Student: The target is the eukaryotic H/ACA ribonucleoprotein complex subunit 2: MSQEAVNPKAYPLADAQLAQSIQELINQAANYKQLKKGANEATKTLNRGIAEFVVMAADAEPLEILLHLPLLAEDKNVPYVFVPSMQALGRACGVTRPVIACSVTSNEGSNLKDPINKLKIAIEKLLI

The starting binder is a nanobody: EVQLVESGGGLVQAGGSLRLSCVASGIEASTDLMAWYRQPPGNERDWVATIVYDRTLYADSVKGRFTVSRDNAKNTLYLQMNSLEPEDTATYYCWDILNGIWGQGTLVTVSS

Predicted structure:
């Protein structure tokens, strides 16, 4: 994967360790059906108030198709973060195509509640 | 289903101004999550501006010259375009972000 300059609008950007942790949780969320894939689906989860956090790919082209997500997430008080690679994000989501955005959704009865909350705290520290 | 109709395009000289309108209609119509795009002749659509409730983002090429506003009572999104340049020539589209719906476009031609 090329290490070209990251678009400065892809803020905040997870470092390699955090990006790996996020992608591992996304894979678990997909298995538990707590994942919505795509910018359109992520938008809907924010609007409906069921998003726990939103993940976007910093190498999406054009990036501008994602830029409403940070604004909407801030309005809804939902953490959001960019990871470097839409290819890696797609694999984490369990699909063979790139994914430019996804949303981890709420489920009160889920075994993922504690891991989700841990990652939300880490993401929130980036948004300071 | 939501429908978007743009209007206000036309021919204007460089340095001039135009205001575009985008009227949203239908049961789920709203101006809360909208964008403006433009397609120059022979090119792909370029992002111009996004509005999320009261917050706006602009492409660098139009920042300071273009302003997005809305009238929620009329379900109308506006694009005020000032200090127009020939490079602003394009068909302008509004886009409903939540519903994924485009308008038909309105042509703006800026002459030297």
């Amino acid at each position: 994967m090329s290490q070209e300059a990251v678009n400065p609008k892809a803020y905040p950007l997870a470092d390699a360790q955090l990006a790996q942790s996020i992608q591992e949780l996304i894979n678990q969320a997909a298995n538990y059906k707590q994942l919505k894939k795509g910018a359109n689906e992520a938008t809907k989860t924010l609007n409906r108030g069921i998003a726990e956090f939103v993940v976007m790919a910093a190498d999406a082209e054009p990036l501008e198709i994602l830029l409403h997500l940070p604004l909407l997430a801030e309005d809804k008080n939902v953490p959001y973060v960019f990871v470097p690679s839409m290819q890696a994000l797609g694999r984490a989501c369990g699909v063979t195509r790139p994914v430019i955005a996804c949303s981890v959704t709420s489920n009160e009865g889920s075994n993922l509640k504690d891991p989700i909350n841990k990652l939300k705290i880490a993401i929130e520290k980036l948004l300071i | 289903e939501v429908q978007l109709v743009e209007s206000g395009g036309g021919l204007v000289q460089a340095g001039g101004s135009l205001r575009l309108s985008c009227v949203a209609s239908g049961i789920e119509a709203s101006t809360d999550l909208m964008a403006w795009y433009r397609q120059p002749p022979g090119n792909e659509r370029d992002w111009v501006a996004t509005i999320v409730y009261d917050r706006t983002l602009y492409a660098d090429s139009v920042k300071g010259r273009f302003t997005v506003s809305r009238d929620n009572a009329k379900n109308t999104l506006y694009l005020q375009m000032n200090s127009l340049e020939p490079e602003d020539t394009a068909t302008y589209y509004c886009w409903d972000i939540l519903n994924g719906i485009w308008g038909q476009g309105t042509l703006v031609t800026v002459s030297s």

Where do they meet?

Tutor: On a largely helical surface. Numbering each chain sequentially, without an antibody scheme, binder residues Leu33, Thr50, Val52, Leu57 and Ile97 cover a mostly hydrophobic patch of target Leu67, His68, Leu71 and Leu72. Around it, binder Trp47 meets target Glu64, Tyr53 meets Asp75, Arg55 pairs with Glu74, and Leu98 meets Lys44 and Asn47. All the structures and binding outcomes here are computed, and none has been measured.

Student: The first trial is p.Leu33Arg, in CDR1, where leucine rests on target Leu72. Does it improve affinity?

Tutor: No, predicted affinity drops sharply, and no reliable pose emerges. A long, charged side chain probably suits this hydrophobic spot poorly.

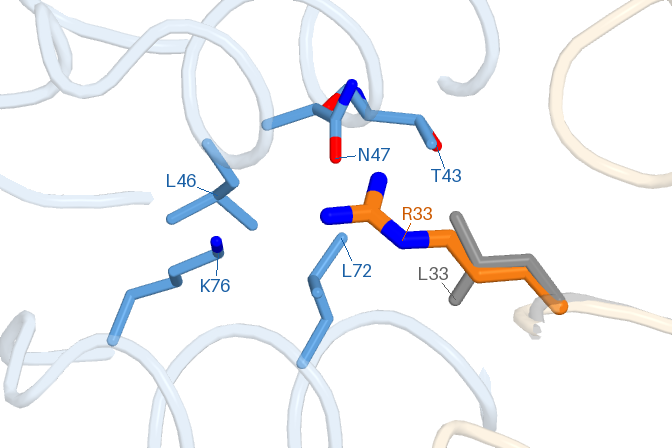
Binder p.Leu33Arg is overlaid on the earlier pose, with the old side chain gray, the new one orange, and target residues including Leu72 and Lys76 blue. In every panel, a dashed line is a polar contact in that particular model; the text follows the consensus of the predictions, so the two can differ.

Student: In CDR3, Ile97 lies against target His68. Is p.Ile97Asn at least as good as the incumbent, our best design so far?

Tutor: No, it is predicted to fall far short, with no dependable placement. A polar amide probably cannot replace isoleucine's packing against the histidine ring.

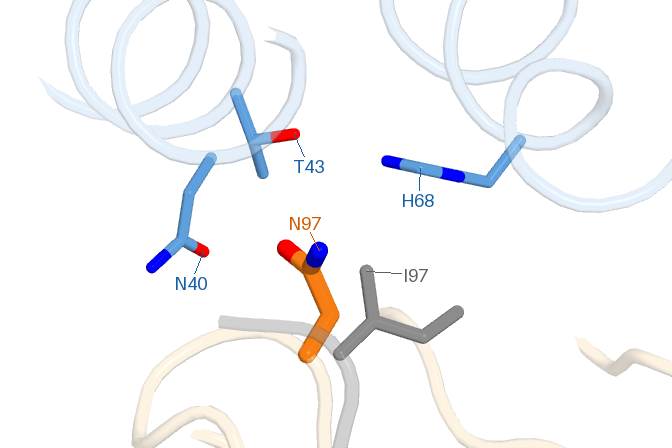
Binder p.Ile97Asn is overlaid near target Asn40, Thr43 and His68.

Student: Val52, in CDR2, touches target His68, Leu71 and Leu72. Would p.Val52Met bind better or worse?

Tutor: Much worse, by prediction. Its contacts are uncertain, but methionine may be too long for the space valine fills.

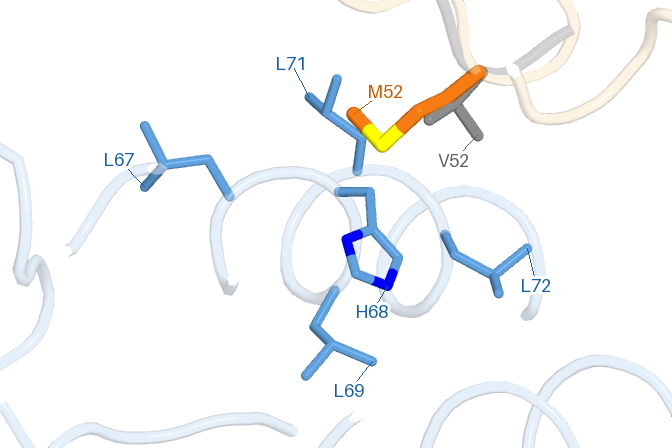
Binder p.Val52Met is overlaid near target His68, Leu71 and Leu72.

Student: Next door, Tyr53 leans on target Asp75. Does p.Tyr53Lys raise affinity?

Tutor: Yes, predicted affinity improves, making this the incumbent. Lysine keeps that contact and adds a salt bridge to Asp75, which seems to outweigh the nearby positive charge of target Lys76.

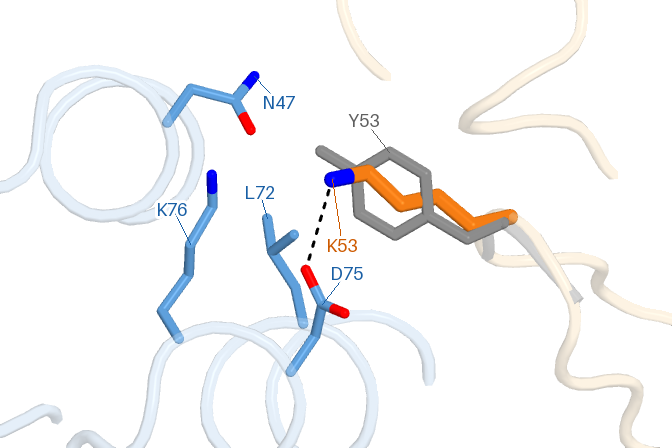
Binder p.Tyr53Lys appears with target Leu72, Asp75 and Lys76.

Student: With Lys53 kept, p.Ile97Asp replaces the isoleucine on target His68. Does it match the incumbent?

Tutor: No, modelled binding falls far short, without a trustworthy pose. Aspartate can pair with a protonated histidine, but here losing nonpolar contact and burying a charge probably cost more.

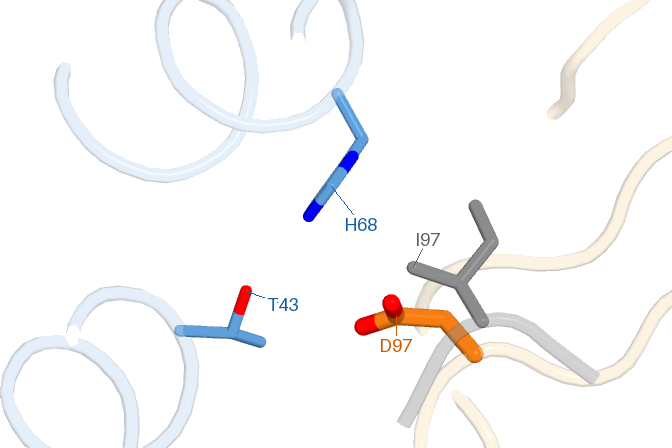
Binder p.Ile97Asp is overlaid near target Thr43 and His68.

Student: Would p.Ile97Ser, at that same contact with target His68, be better or worse?

Tutor: Far worse in the prediction, and its placement is unresolved. Small, polar serine likely leaves the ring poorly covered.

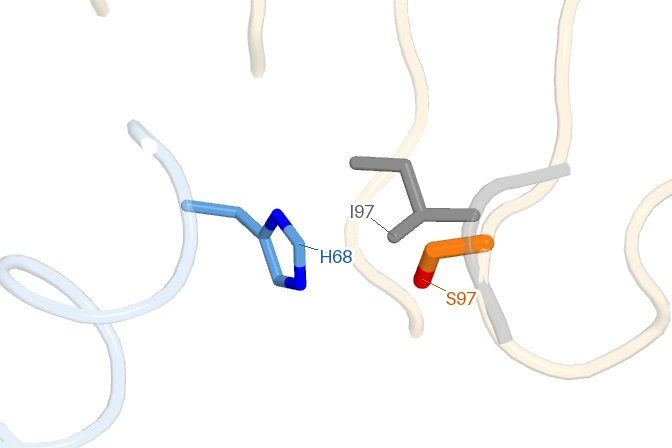
Binder p.Ile97Ser is overlaid beside target His68.

Student: Leu57, in CDR2, sits against target Leu67 and Leu71. Does p.Leu57Tyr strengthen binding?

Tutor: No, computed affinity drops steeply, with no convincing pose. Tyrosine's rigid ring and hydroxyl may not fit where leucine nestles against other leucines.

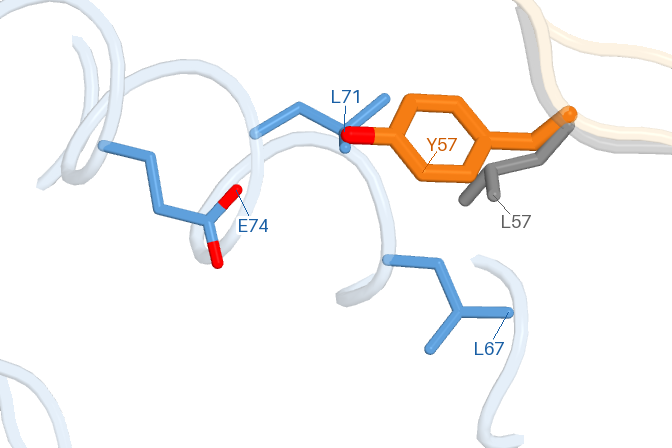
Binder p.Leu57Tyr is overlaid near target Leu67, Leu71 and Glu74.

Student: The mutation p.Leu33Ile changes the leucine on target Leu72. Does it clear the incumbent's bar?

Tutor: Yes, it is predicted to surpass it, and is carried forward with Lys53. Ile33 touches target His68 as well as Leu72. Branching closer to the backbone probably gives a better fit while keeping the side chain hydrophobic.

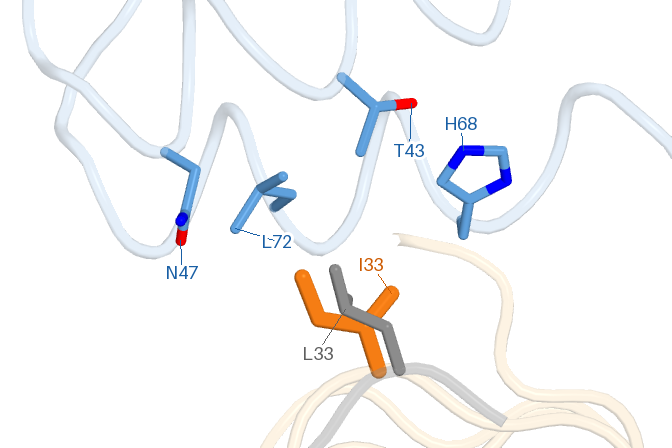
Binder p.Leu33Ile appears with target His68 and Leu72.

Student: In this incumbent, Leu57 touches only target Leu71. Is p.Leu57Tyr better or worse here?

Tutor: Again far worse, as modelled, and again without a reliable pose. The change at binder position 33 apparently does nothing to accommodate the ring.

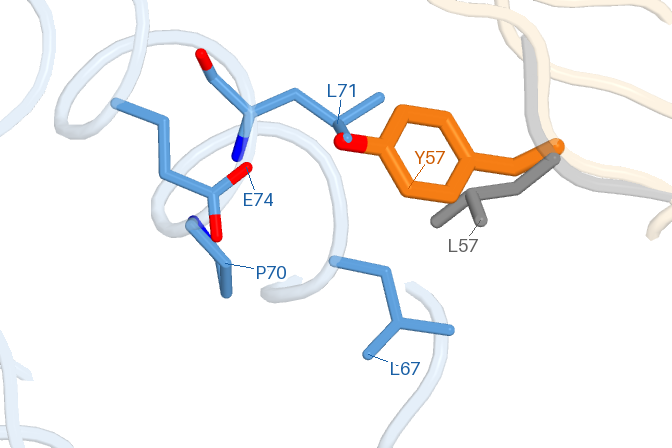
Binder p.Leu57Tyr is overlaid near target Leu67, Pro70 and Leu71.

Student: Lys53 forms a salt bridge with target Asp75, near target Lys76. Does p.Lys53His improve affinity?

Tutor: No, predicted affinity drops. Histidine hydrogen-bonds to Asp75, but the salt bridge goes, and binder Ile33 loses contact with target His68. A mostly neutral ring is probably a weaker partner for the carboxylate.

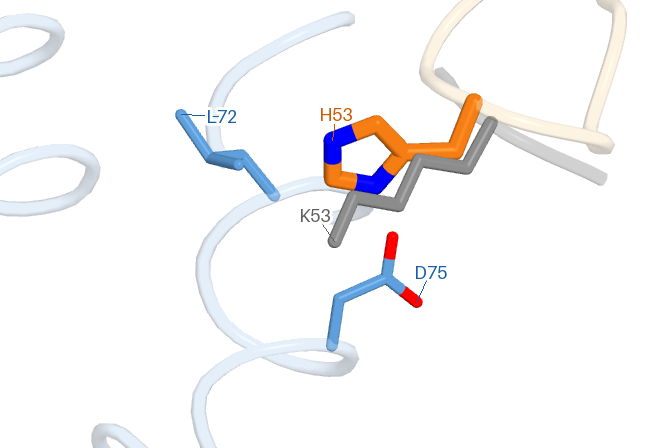
Binder p.Lys53His appears with target Leu72 and Asp75.

Student: Does p.Ile97Gln, replacing the isoleucine against target His68, hold level with the incumbent?

Tutor: No, it is expected to bind far more weakly. Glutamine still touches His68 and adds a hydrogen bond to target Asn40, so the contacts alone don't explain the loss. Perhaps that bond fails to repay the cost of stripping water from the amide.

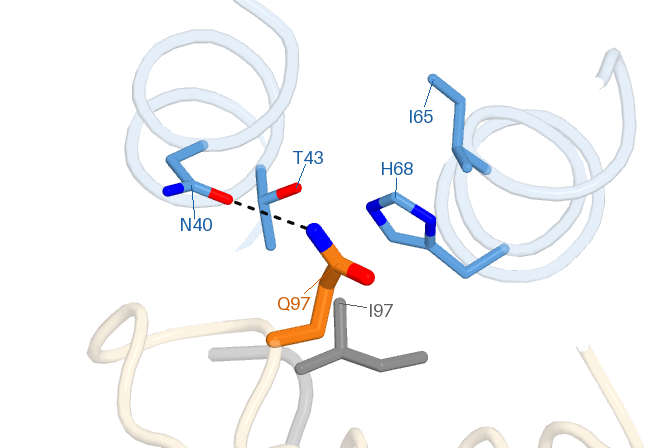
Binder p.Ile97Gln appears with target Asn40 and His68.

Student: Ile33 contacts target His68 and Leu72. Would p.Ile33Tyr bind better or worse?

Tutor: The prediction is much worse, with no settled arrangement. Tyrosine, like arginine earlier, may be too large and polar for this position.

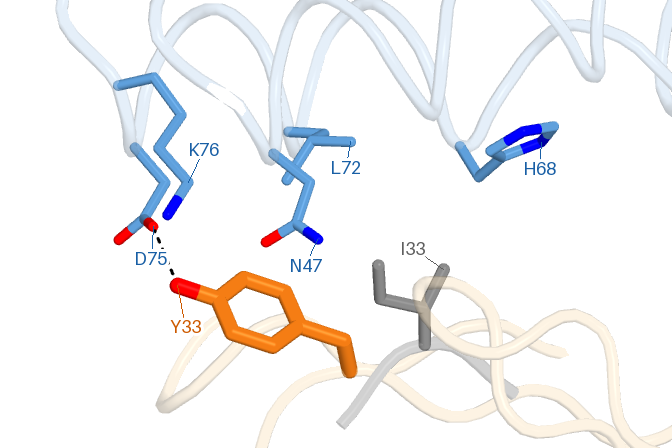
Binder p.Ile33Tyr is overlaid near target Asn47, His68 and Leu72.

Student: Does p.Ile97Thr improve affinity at the contact with target His68?

Tutor: No, computed affinity falls heavily, and the pose is uncertain. Threonine branches like isoleucine but is shorter and carries a hydroxyl, suggesting that branching alone is not enough.

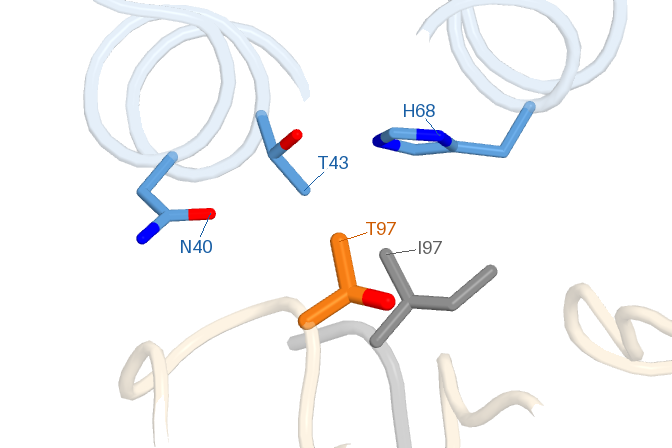
Binder p.Ile97Thr is overlaid near target Asn40, Thr43 and His68.

Student: Then p.Val52Leu changes the valine among target His68, Leu71 and Leu72. Is it at least the incumbent's equal?

Tutor: No, it is predicted to fall well short, and cannot be placed reliably. Leucine and methionine are both hydrophobic and both larger than valine, so limited room is the likely problem.

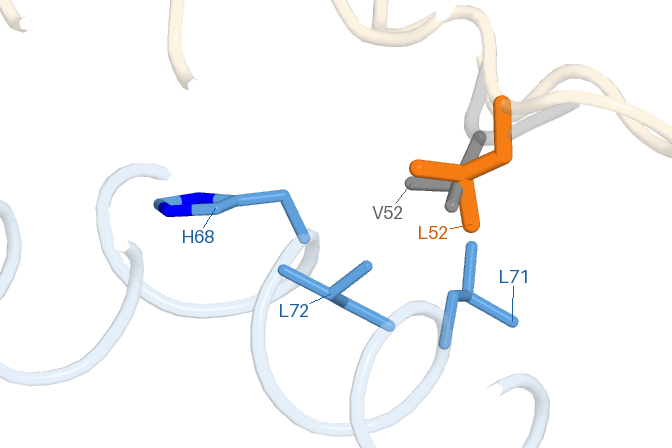
Binder p.Val52Leu is overlaid near target His68, Leu71 and Leu72.

Student: Gly100, in CDR3, has no consistent contact with the target. Would p.Gly100Arg be better or worse?

Tutor: Better, by prediction, and it becomes the incumbent. Arg100 only grazes target Asn40, which hardly explains the gain. Elsewhere, binder Trp47 now meets target Lys9, binder Asp60 forms a salt bridge with that same loop residue, and binder Arg55 adds packing against target Glu74. The effect may be indirect, through a shift in how the nanobody sits.

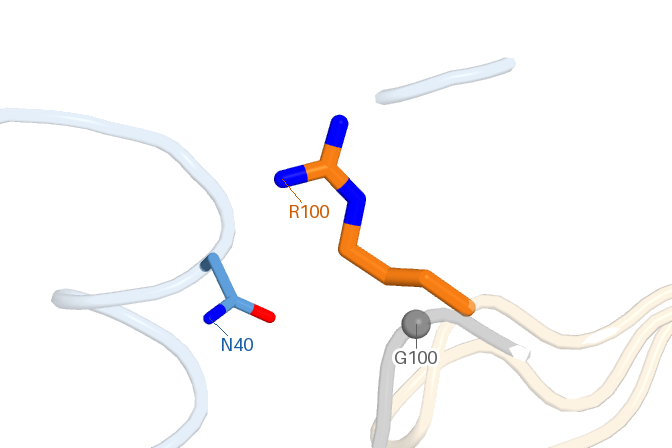
Binder p.Gly100Arg appears with target Asn40.

Student: With Arg100 present, Ile97 still lies on target His68. Does p.Ile97Asp raise affinity in this setting?

Tutor: No, predicted affinity again plunges, leaving no dependable pose. The apparent need for a nonpolar side chain persists.

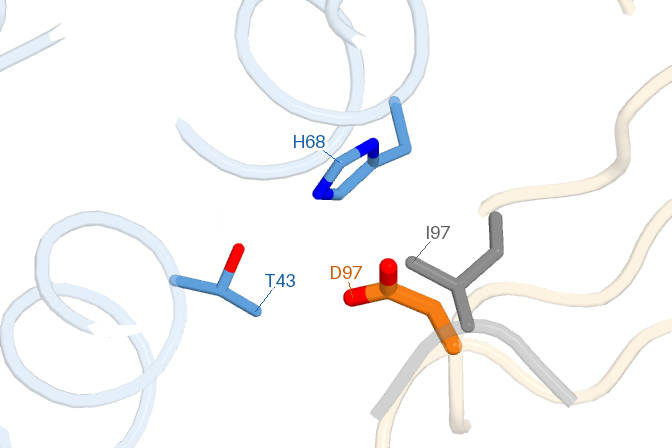
Binder p.Ile97Asp is overlaid beside target Thr43 and His68.

Student: The mutation p.Lys53Gln replaces the lysine paired with target Asp75 and close to target Lys76. Does it clear the bar?

Tutor: No, modelled binding falls far short. Glutamine merely brushes Asp75, although binder Arg100 now rests against target Asn40. As with histidine, losing the charge pair probably costs more than any relief from repulsion by Lys76 returns.

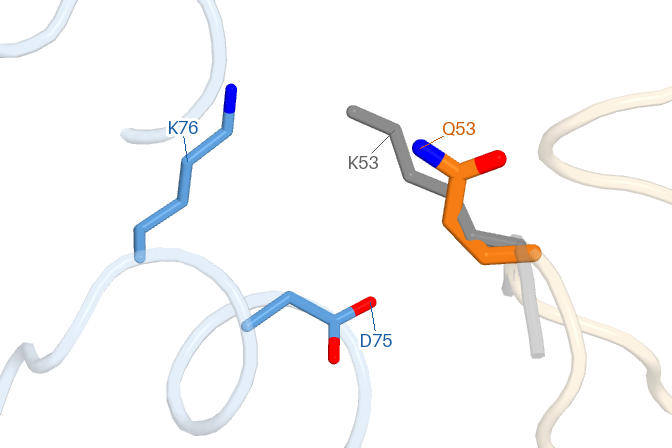
Binder p.Lys53Gln appears with target Asp75 and Lys76.

Student: Which design is best overall?

Tutor: The one with p.Leu33Ile + p.Tyr53Lys + p.Gly100Arg, predicted to bind far better than the start: EVQLVESGGGLVQAGGSLRLSCVASGIEASTDIMAWYRQPPGNERDWVATIVKDRTLYADSVKGRFTVSRDNAKNTLYLQMNSLEPEDTATYYCWDILNRIWGQGTLVTVSS

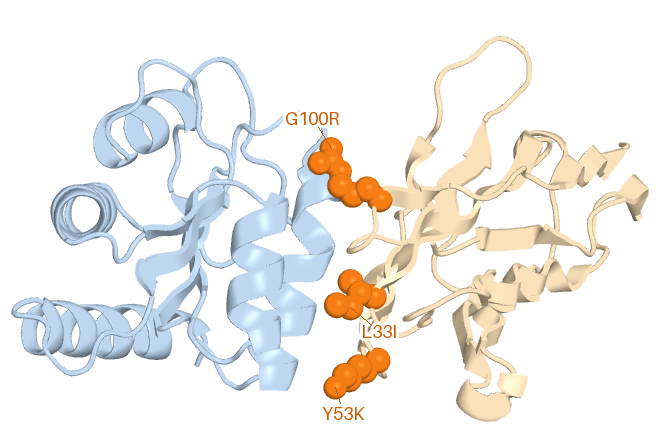
The final complex shows the target in pale blue and the binder in pale orange, with binder Ile33, Lys53 and Arg100 as orange spheres.

Student: What does this target want from a binder?

Tutor: The predictions favor closely fitting aliphatic side chains over target Leu67, His68, Leu71 and Leu72. On the binder, that means isoleucine at 33 and 97, valine at 52 and leucine at 57, with Thr50 also against target His68.

Around that core, they favor complementary charges: binder Lys53 with target Asp75, Arg55 with Glu74, and Asp60 with Lys9. The binder's framework Trp47 lies against target Lys9, Glu64 and Leu67, and arginine is preferred to glycine at 100, perhaps indirectly. Binder positions 47, 50, 55 and 60 are never varied, so their roles rest on modelled contacts alone.

The predictions argue against polar or charged residues at 97, larger ones at 52, tyrosine at 33 or 57, arginine at 33, and giving up the positive charge at 53. In these models, a new hydrogen bond is no substitute for a well-fitted hydrophobic side chain or a salt bridge.